Biochemist: The target is UPF0102 protein DDZ73_16365, from Pseudomonadota: MKRRPPGSHHWSEDIAAEFLQRQGLVLLLRNYRSRTGEIDLIMIDGQTLVFIEVKQRRDSQFGRPEEAVSRAKQAKLRRTAASYLQRHDRLQSRPCRFDVVAITGSPHAPDCRWIQNAFH

The starting nanobody, numbered sequentially, is: EVQLVESGGGLVQPGGSLTLSCAASGSLSDILFVAWYRQAPGKKRELVAGIDSAGNTAYMDSVKGRFTISRDNAKNSVYLQMNSLRAEDTAVYYCAAIPFSSLRPTYWGQGTLVTVSS

In silico complex, binder last:
Amino acid sequence: MKRRPPGSHHWSEDIAAEFLQRQGLVLLLRNYRSRTGEIDLIMIDGQTLVFIEVKQRRDSQFGRPEEAVSRAKQAKLRRTAASYLQRHDRLQSRPCRFDVVAITGSPHAPDCRWIQNAFH
Amino acid sequence: EVQLVESGGGLVQPGGSLTLSCAASGSLSDILFVAWYRQAPGKKRELVAGIDSAGNTAYMDSVKGRFTISRDNAKNSVYLQMNSLRAEDTAVYYCAAIPFSSLRPTYWGQGTLVTVSS
């Protein structure tokens, strides 16, 4: 159950969006929702449409697979991305990918790990 | 090719409201995303709000709940309703469009100044 109104987001999503924009990606949407789920960020990297899951992790030193997205979440993200693409016929022929940005630390000193093509 | 003209800026007191308009010189049918950016003196230009061709919207955190972006396809216009204005909202506001052909901000307006001051 979400604690915030629709359209709100955690500070880590702001950090991830800013980080990716510095890498040259163009931000389109935050917190896109459909009947099938939600996507934290939708961005463009050159000619590629990028669907991004932002994960806040406790400690990157554990080496834990918290950056990995479960099969159930992957399926939800794929269905939600398909819903977005159905509304934009002209994007359906473009390459797309799913990325993960893992955030640790604080809003003042965040550490970002960007995992491109995290799943298919 | 699309030309964008912003209007609606001005001087307003804290807590006041303004509506910015972005009028396009033609159909927005080839435009994926229209966004408002702002640039305050000494700061980098930042994305404030945007709306895609399907009507999905995005907002920077500091303006959520105060600003509303909308699109009127019949008038080829995009609007930014700004409520509960604060001094930190003072900036030149720019409308920009991302066409499907380039997938990057390609068309820019001239900017409209918003000043929030007592």

Structural biologist: Every structure and effect we discuss comes from computation rather than measurement.

Biochemist: In the first round, does putting serine in place of the binder's Asp52 and phenylalanine in place of Leu103 leave binding unchanged?

Structural biologist: No, predicted binding drops sharply. Asp52 hydrogen-bonds to target His88, and Leu103 rests against target Ile44, Gln47 and Arg94. The variant has no reliable placement, and neither mutation can be blamed alone.

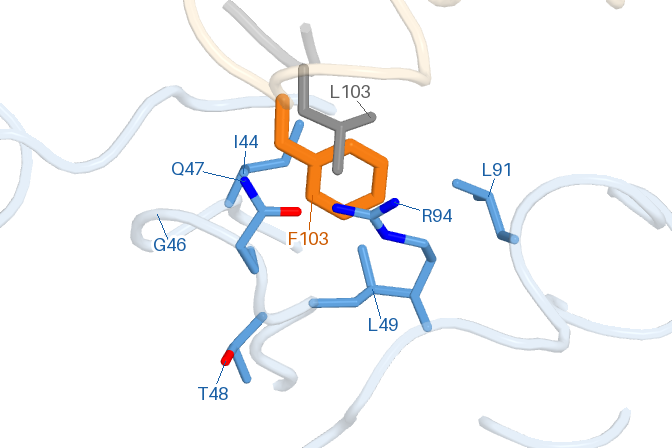
Phenylalanine (orange) in place of Leu103 (gray), with target residues including Ile44, Gln47 and Arg94 (blue). Each close-up shows one of several predicted models, with close polar atoms joined by dashes; the text follows the consensus of the predictions, so the two can differ.

Biochemist: Is binding diminished with aspartate in place of Ile98 and valine in place of Leu103?

Structural biologist: Yes, greatly, in the prediction. Ile98 grazes target Val26 and Leu28, greasy neighbours that may disfavor a charge, but the new contacts are uncertain.

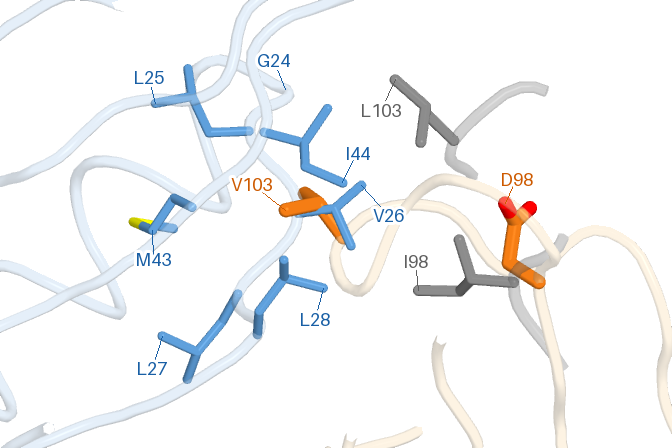
Aspartate and valine in place of Ile98 and Leu103, overlaid on the earlier pose near target Val26, Leu28 and Ile44.

Biochemist: I need to at least match the working design. Does leucine in place of Ser101, with isoleucine in place of Leu103, clear that bar?

Structural biologist: No, it is predicted to fall far short, with no dependable docking. Ser101 only brushes target Arg94. Each round so far replaces Leu103, hinting that its shape matters, though none isolates it.

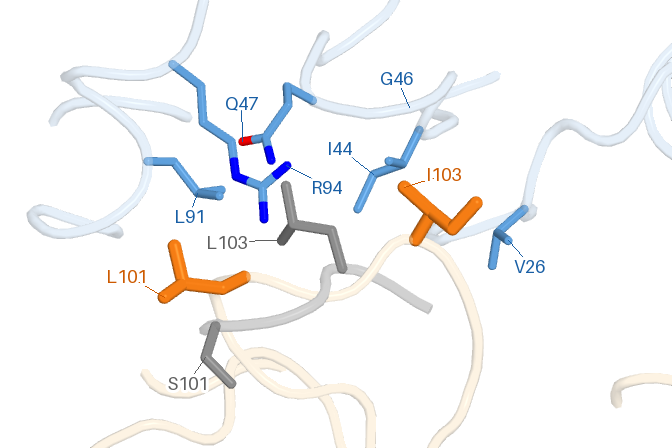
Leucine and isoleucine in place of Ser101 and Leu103, near target Ile44, Gln47 and Arg94.

Biochemist: True or false: tyrosine in place of Ala54 weakens binding.

Structural biologist: True, modelled binding weakens. Ala54 lies against target His88, where a large ring may not fit, although the variant's placement is unclear.

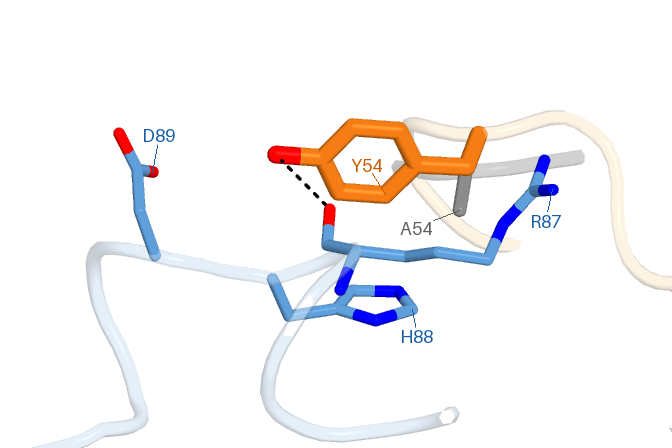
Tyrosine in place of Ala54, near target Arg87 and His88.

Biochemist: Would you keep or drop histidine in place of Ala54 with leucine in place of Ser102?

Structural biologist: Drop it; predicted binding suffers. His54 hydrogen-bonds to target His88 and the Arg87 backbone, while position 102 stays peripheral. However, binder Ser53 loses its bond to target His88, and binder Lys64 leaves target His9, perhaps outweighing the gains.

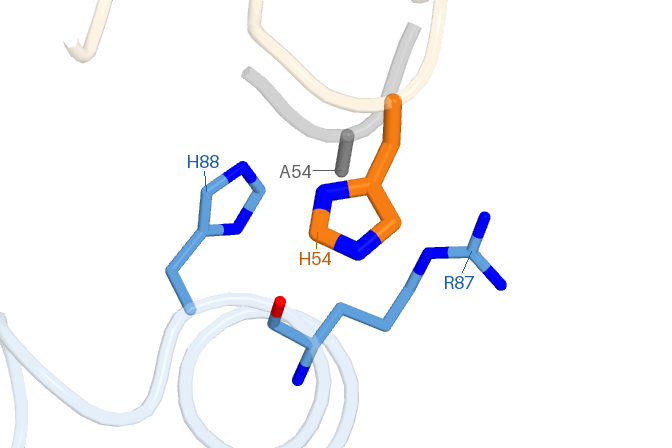
Histidine in place of Ala54, near target Arg87 and His88.

Biochemist: Does aspartate in place of Asn56, with asparagine in place of Ala58, leave binding unchanged?

Structural biologist: No, computed binding goes up, and both enter the working design. Asp56 still touches target Leu29 and Tyr32, and its negative charge adds a salt bridge to target Arg87. Asn58 keeps alanine's contact with target Leu29, while its amide hydrogen-bonds to target Arg30 and the Leu28 backbone. Either mutation could be responsible, and the gain comes despite binder Lys64 leaving target His9.

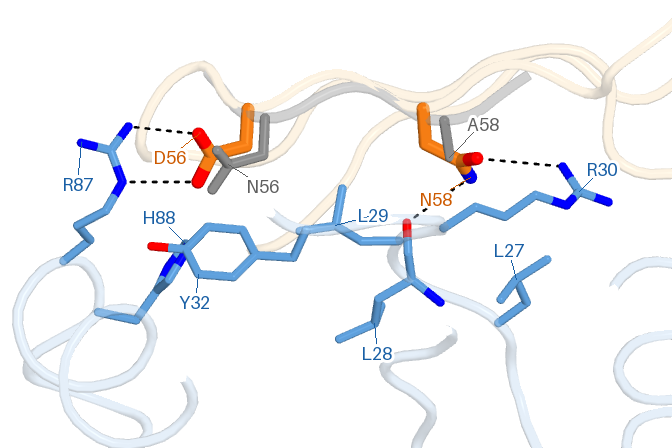
Aspartate and asparagine in place of Asn56 and Ala58, near target Leu28, Leu29, Arg30 and Arg87.

Biochemist: Is binding diminished with aspartate in place of Asn58?

Structural biologist: Yes, predicted binding falls steeply, leaving no trustworthy pose. Aspartate cannot donate hydrogen bonds as asparagine does, so it probably suits the target's Leu28 backbone poorly, even with Arg30 nearby.

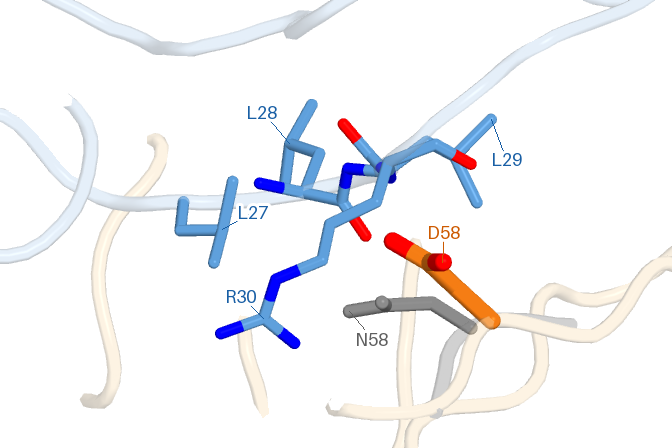
Aspartate in place of Asn58, overlaid on the earlier pose near target Leu28 and Arg30.

Biochemist: Does alanine in place of Leu32, with tyrosine in place of Asn58, at least match the working design?

Structural biologist: No, it falls far short in the prediction, and its placement is unresolved. Alanine may not reach target Leu91 as Leu32 does, and tyrosine may crowd the backbone that Asn58 bonds to.

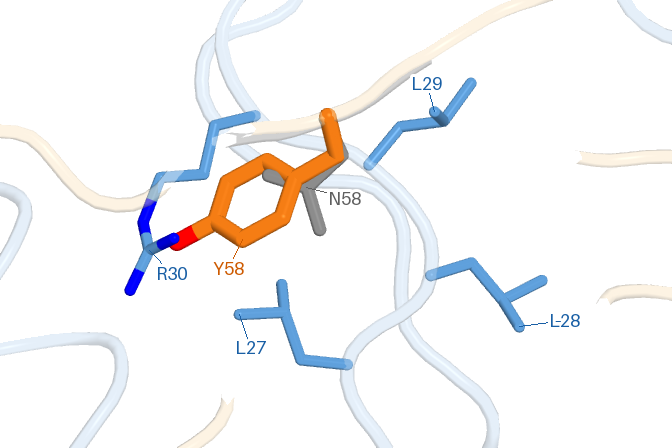
Tyrosine in place of Asn58, overlaid on the earlier pose near target Leu28, Leu29 and Arg30.

Biochemist: True or false: valine in place of Ala54, with leucine in place of Phe100, makes a weaker binder.

Structural biologist: True, as modelled. Position 54 trades its packing and backbone bond with target Arg87 for contact with His88. Leu100 retains target Arg90 and Arg94 but loses the ring's contact with Leu91. Binder Asp30 also loses its salt bridge to target Arg90.

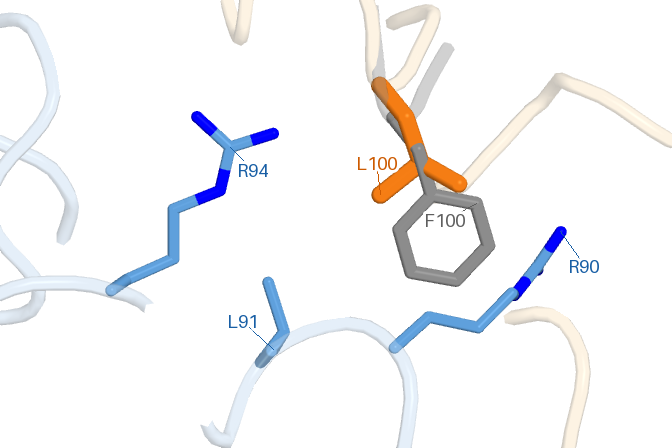
Leucine in place of Phe100, near target Arg90, Leu91 and Arg94.

Biochemist: Keep or drop tyrosine in place of Leu32 with arginine in place of Gly55?

Structural biologist: Keep it; predicted binding improves, and both join the working design. Where leucine touches target Leu91, tyrosine also spans Leu28, Tyr84 and His88, hydrogen-bonding to Tyr84. Binder Asp52 bonds to that target tyrosine too, and binder Ile98 reaches target Ile44. Arg55 makes no lasting contact, though its contribution cannot be excluded.

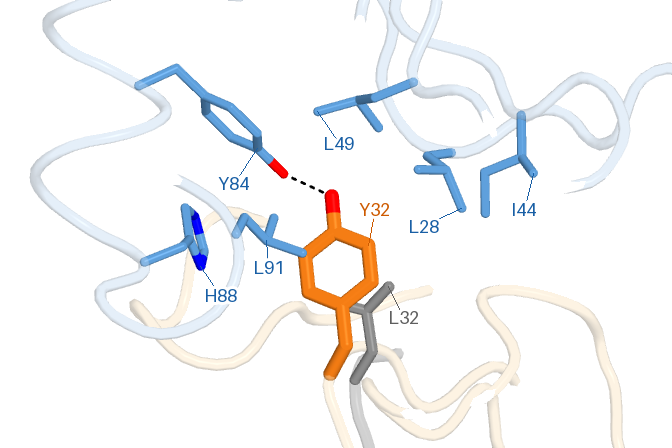
Tyrosine in place of Leu32, near target Leu28, Tyr84, His88 and Leu91.

Biochemist: Does leucine in place of binder Tyr32, with threonine in place of Asn58, leave binding unchanged?

Structural biologist: Yes, predicted binding is about the same, so the working design stands. Leu32 keeps target Leu28 and Leu91 but loses Tyr84 and His88. Thr58 bonds to the target backbone at Arg30 instead of Leu28, possibly compensating.

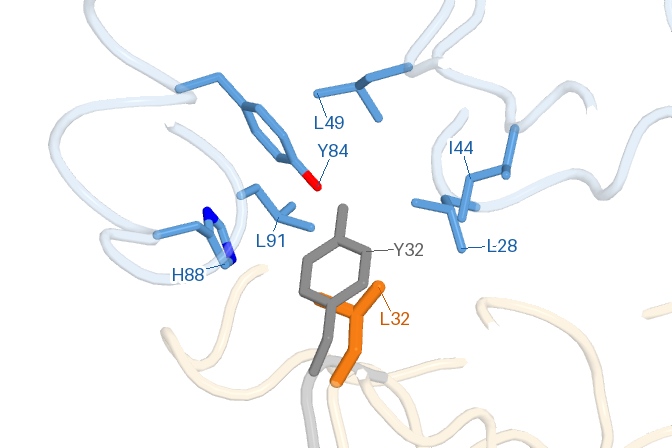
Leucine in place of binder Tyr32, near target Leu28, Tyr84 and Leu91.

Biochemist: Is binding diminished with proline in place of Phe33 and threonine in place of Ser101?

Structural biologist: Yes, severely, in a prediction where the binder docks differently. Phe33 rests on target Leu28, whereas Pro33 meets target Ala82 and Gln86, and Thr101 has no stable partner. Losing the ring or constraining the backbone could be the cause.

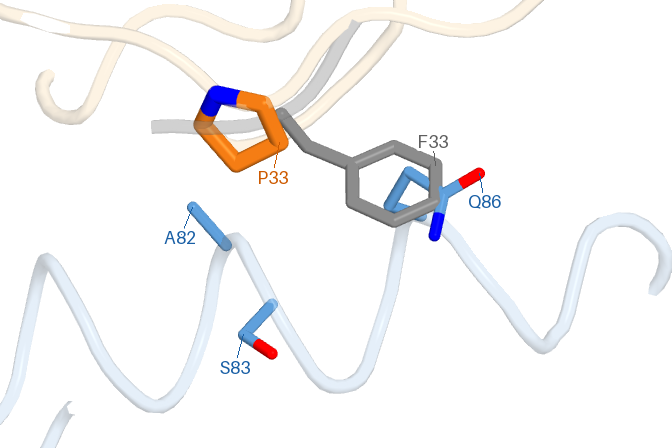
Proline in place of Phe33, with the old binder overlaid on the new pose near target Ala82 and Gln86.

Biochemist: Is aspartate in place of Ala54 at least as good as the working design?

Structural biologist: No, computed binding falls far short. Asp54 only grazes target Arg87, losing alanine's packing and backbone bond. Binder Asp52 and Ser53 lose bonds to target Tyr84 and His88 respectively, suggesting that a larger side chain unsettles this loop.

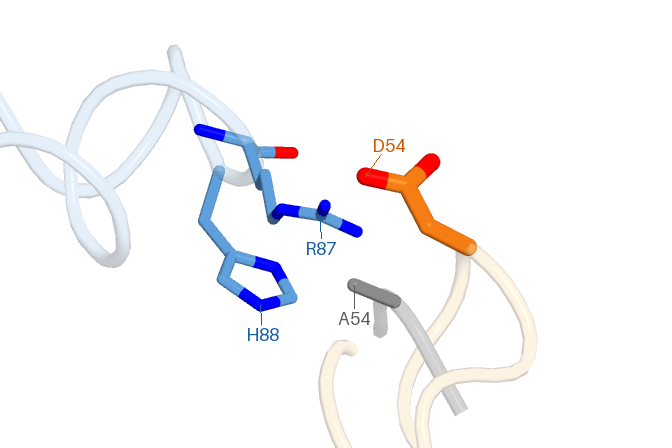
Aspartate in place of Ala54, near target Arg87 and His88.

Biochemist: True or false: aspartate in place of Thr106 weakens binding.

Structural biologist: False, predicted binding strengthens, and Asp106 joins the working design. Neither residue steadily touches the target, and binder Ser102 loses a backbone bond to target Gln47, so the contacts don't explain the gain.

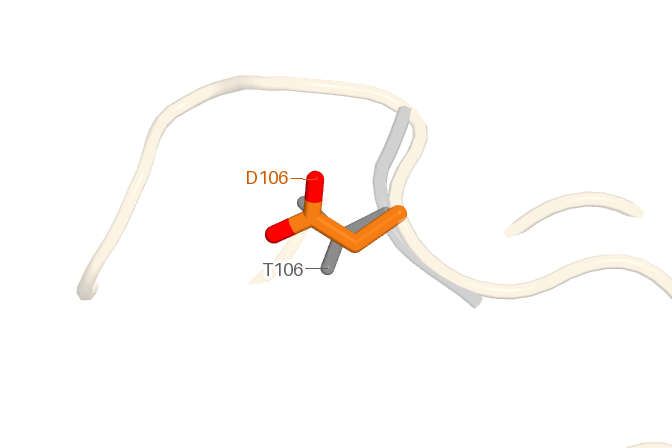
Aspartate in place of Thr106, with no target residue close enough to draw.

Biochemist: Keep or drop tryptophan in place of Asn58 with aspartate in place of Phe100?

Structural biologist: Drop it; modelled binding suffers badly, and no convincing pose emerges. Tryptophan may be too bulky beside target Leu28 and Arg30, while aspartate removes the ring covering target Arg90 and Leu91.

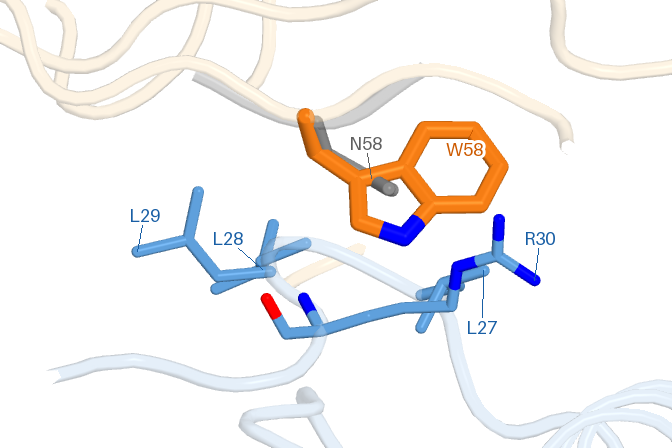
Tryptophan in place of Asn58, overlaid on the earlier pose near target Leu28 and Arg30.

Biochemist: Does tyrosine in place of Phe33, with asparagine in place of Asp56, leave binding unchanged?

Structural biologist: Yes, expected binding barely shifts, and the working design stays. Tyr33 keeps the contact with target Leu28 and adds a bond to its backbone, while Asn56 gives up the salt bridge to target Arg87. These effects may cancel, or both may be small.

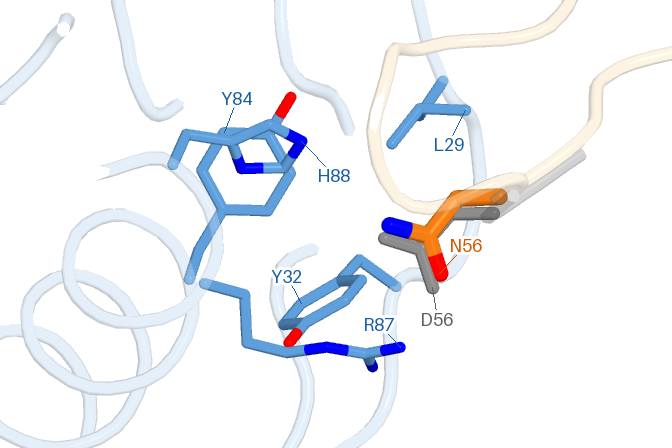
Asparagine in place of Asp56, near target Leu29, Tyr32 and Arg87.

Biochemist: Is binding diminished with phenylalanine in place of binder Tyr32?

Structural biologist: Yes, predicted binding is diminished. The ring still touches target Leu28, His88 and Leu91, but the hydrogen bond to Tyr84 disappears. A ring here apparently benefits from its hydroxyl, although leucine alongside Thr58 manages without one.

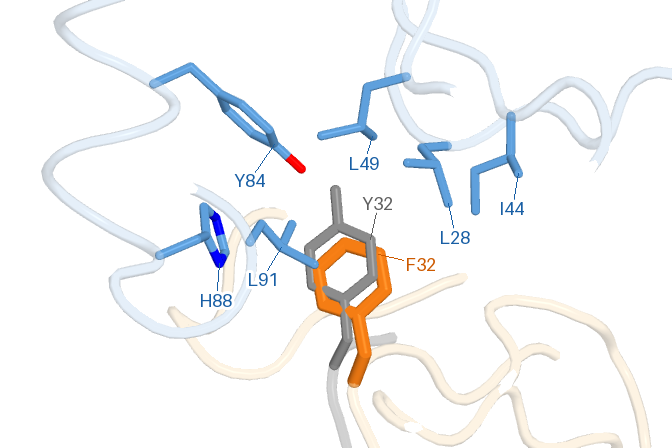
Phenylalanine in place of binder Tyr32, near target Leu28, Tyr84, His88 and Leu91.

Biochemist: Which design is best overall?

Structural biologist: The one carrying Tyr32, Arg55, Asp56, Asn58 and Asp106, predicted to bind far better than the start, with a confidently modelled interface: EVQLVESGGGLVQPGGSLTLSCAASGSLSDIYFVAWYRQAPGKKRELVAGIDSARDTNYMDSVKGRFTISRDNAKNSVYLQMNSLRAEDTAVYYCAAIPFSSLRPDYWGQGTLVTVSS

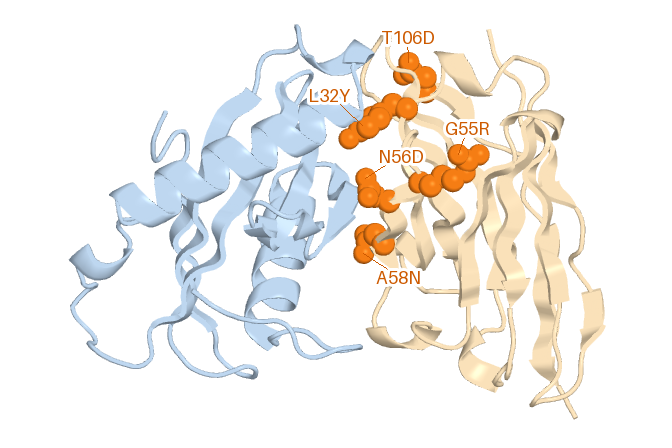
The final complex, with the target pale blue, the binder pale orange and the changed side chains as orange spheres.

Biochemist: What does this target want from a binder?

Structural biologist: The predictions favor hydrophobic cover for target Leu28, Ile44 and Leu91, supplied by binder Tyr32, Phe33, Ile98, Phe100 and Leu103, with the tyrosine hydroxyl reaching target Tyr84. Around that patch they favor polar partners: binder Asp30 and Asp56 for target Arg90 and Arg87, binder Asp52 and Ser53 for target His88, and a compact, neutral hydrogen-bonding residue at binder position 58. Asp56 can give way to asparagine alongside Tyr33, and Asp106 helps for unclear reasons.

On the binder, they disfavor enlarging Ala54 or putting aspartate at 58. Judging only from paired mutations, they also argue against large rings at 58, proline at 33, and replacing Phe100 or Leu103.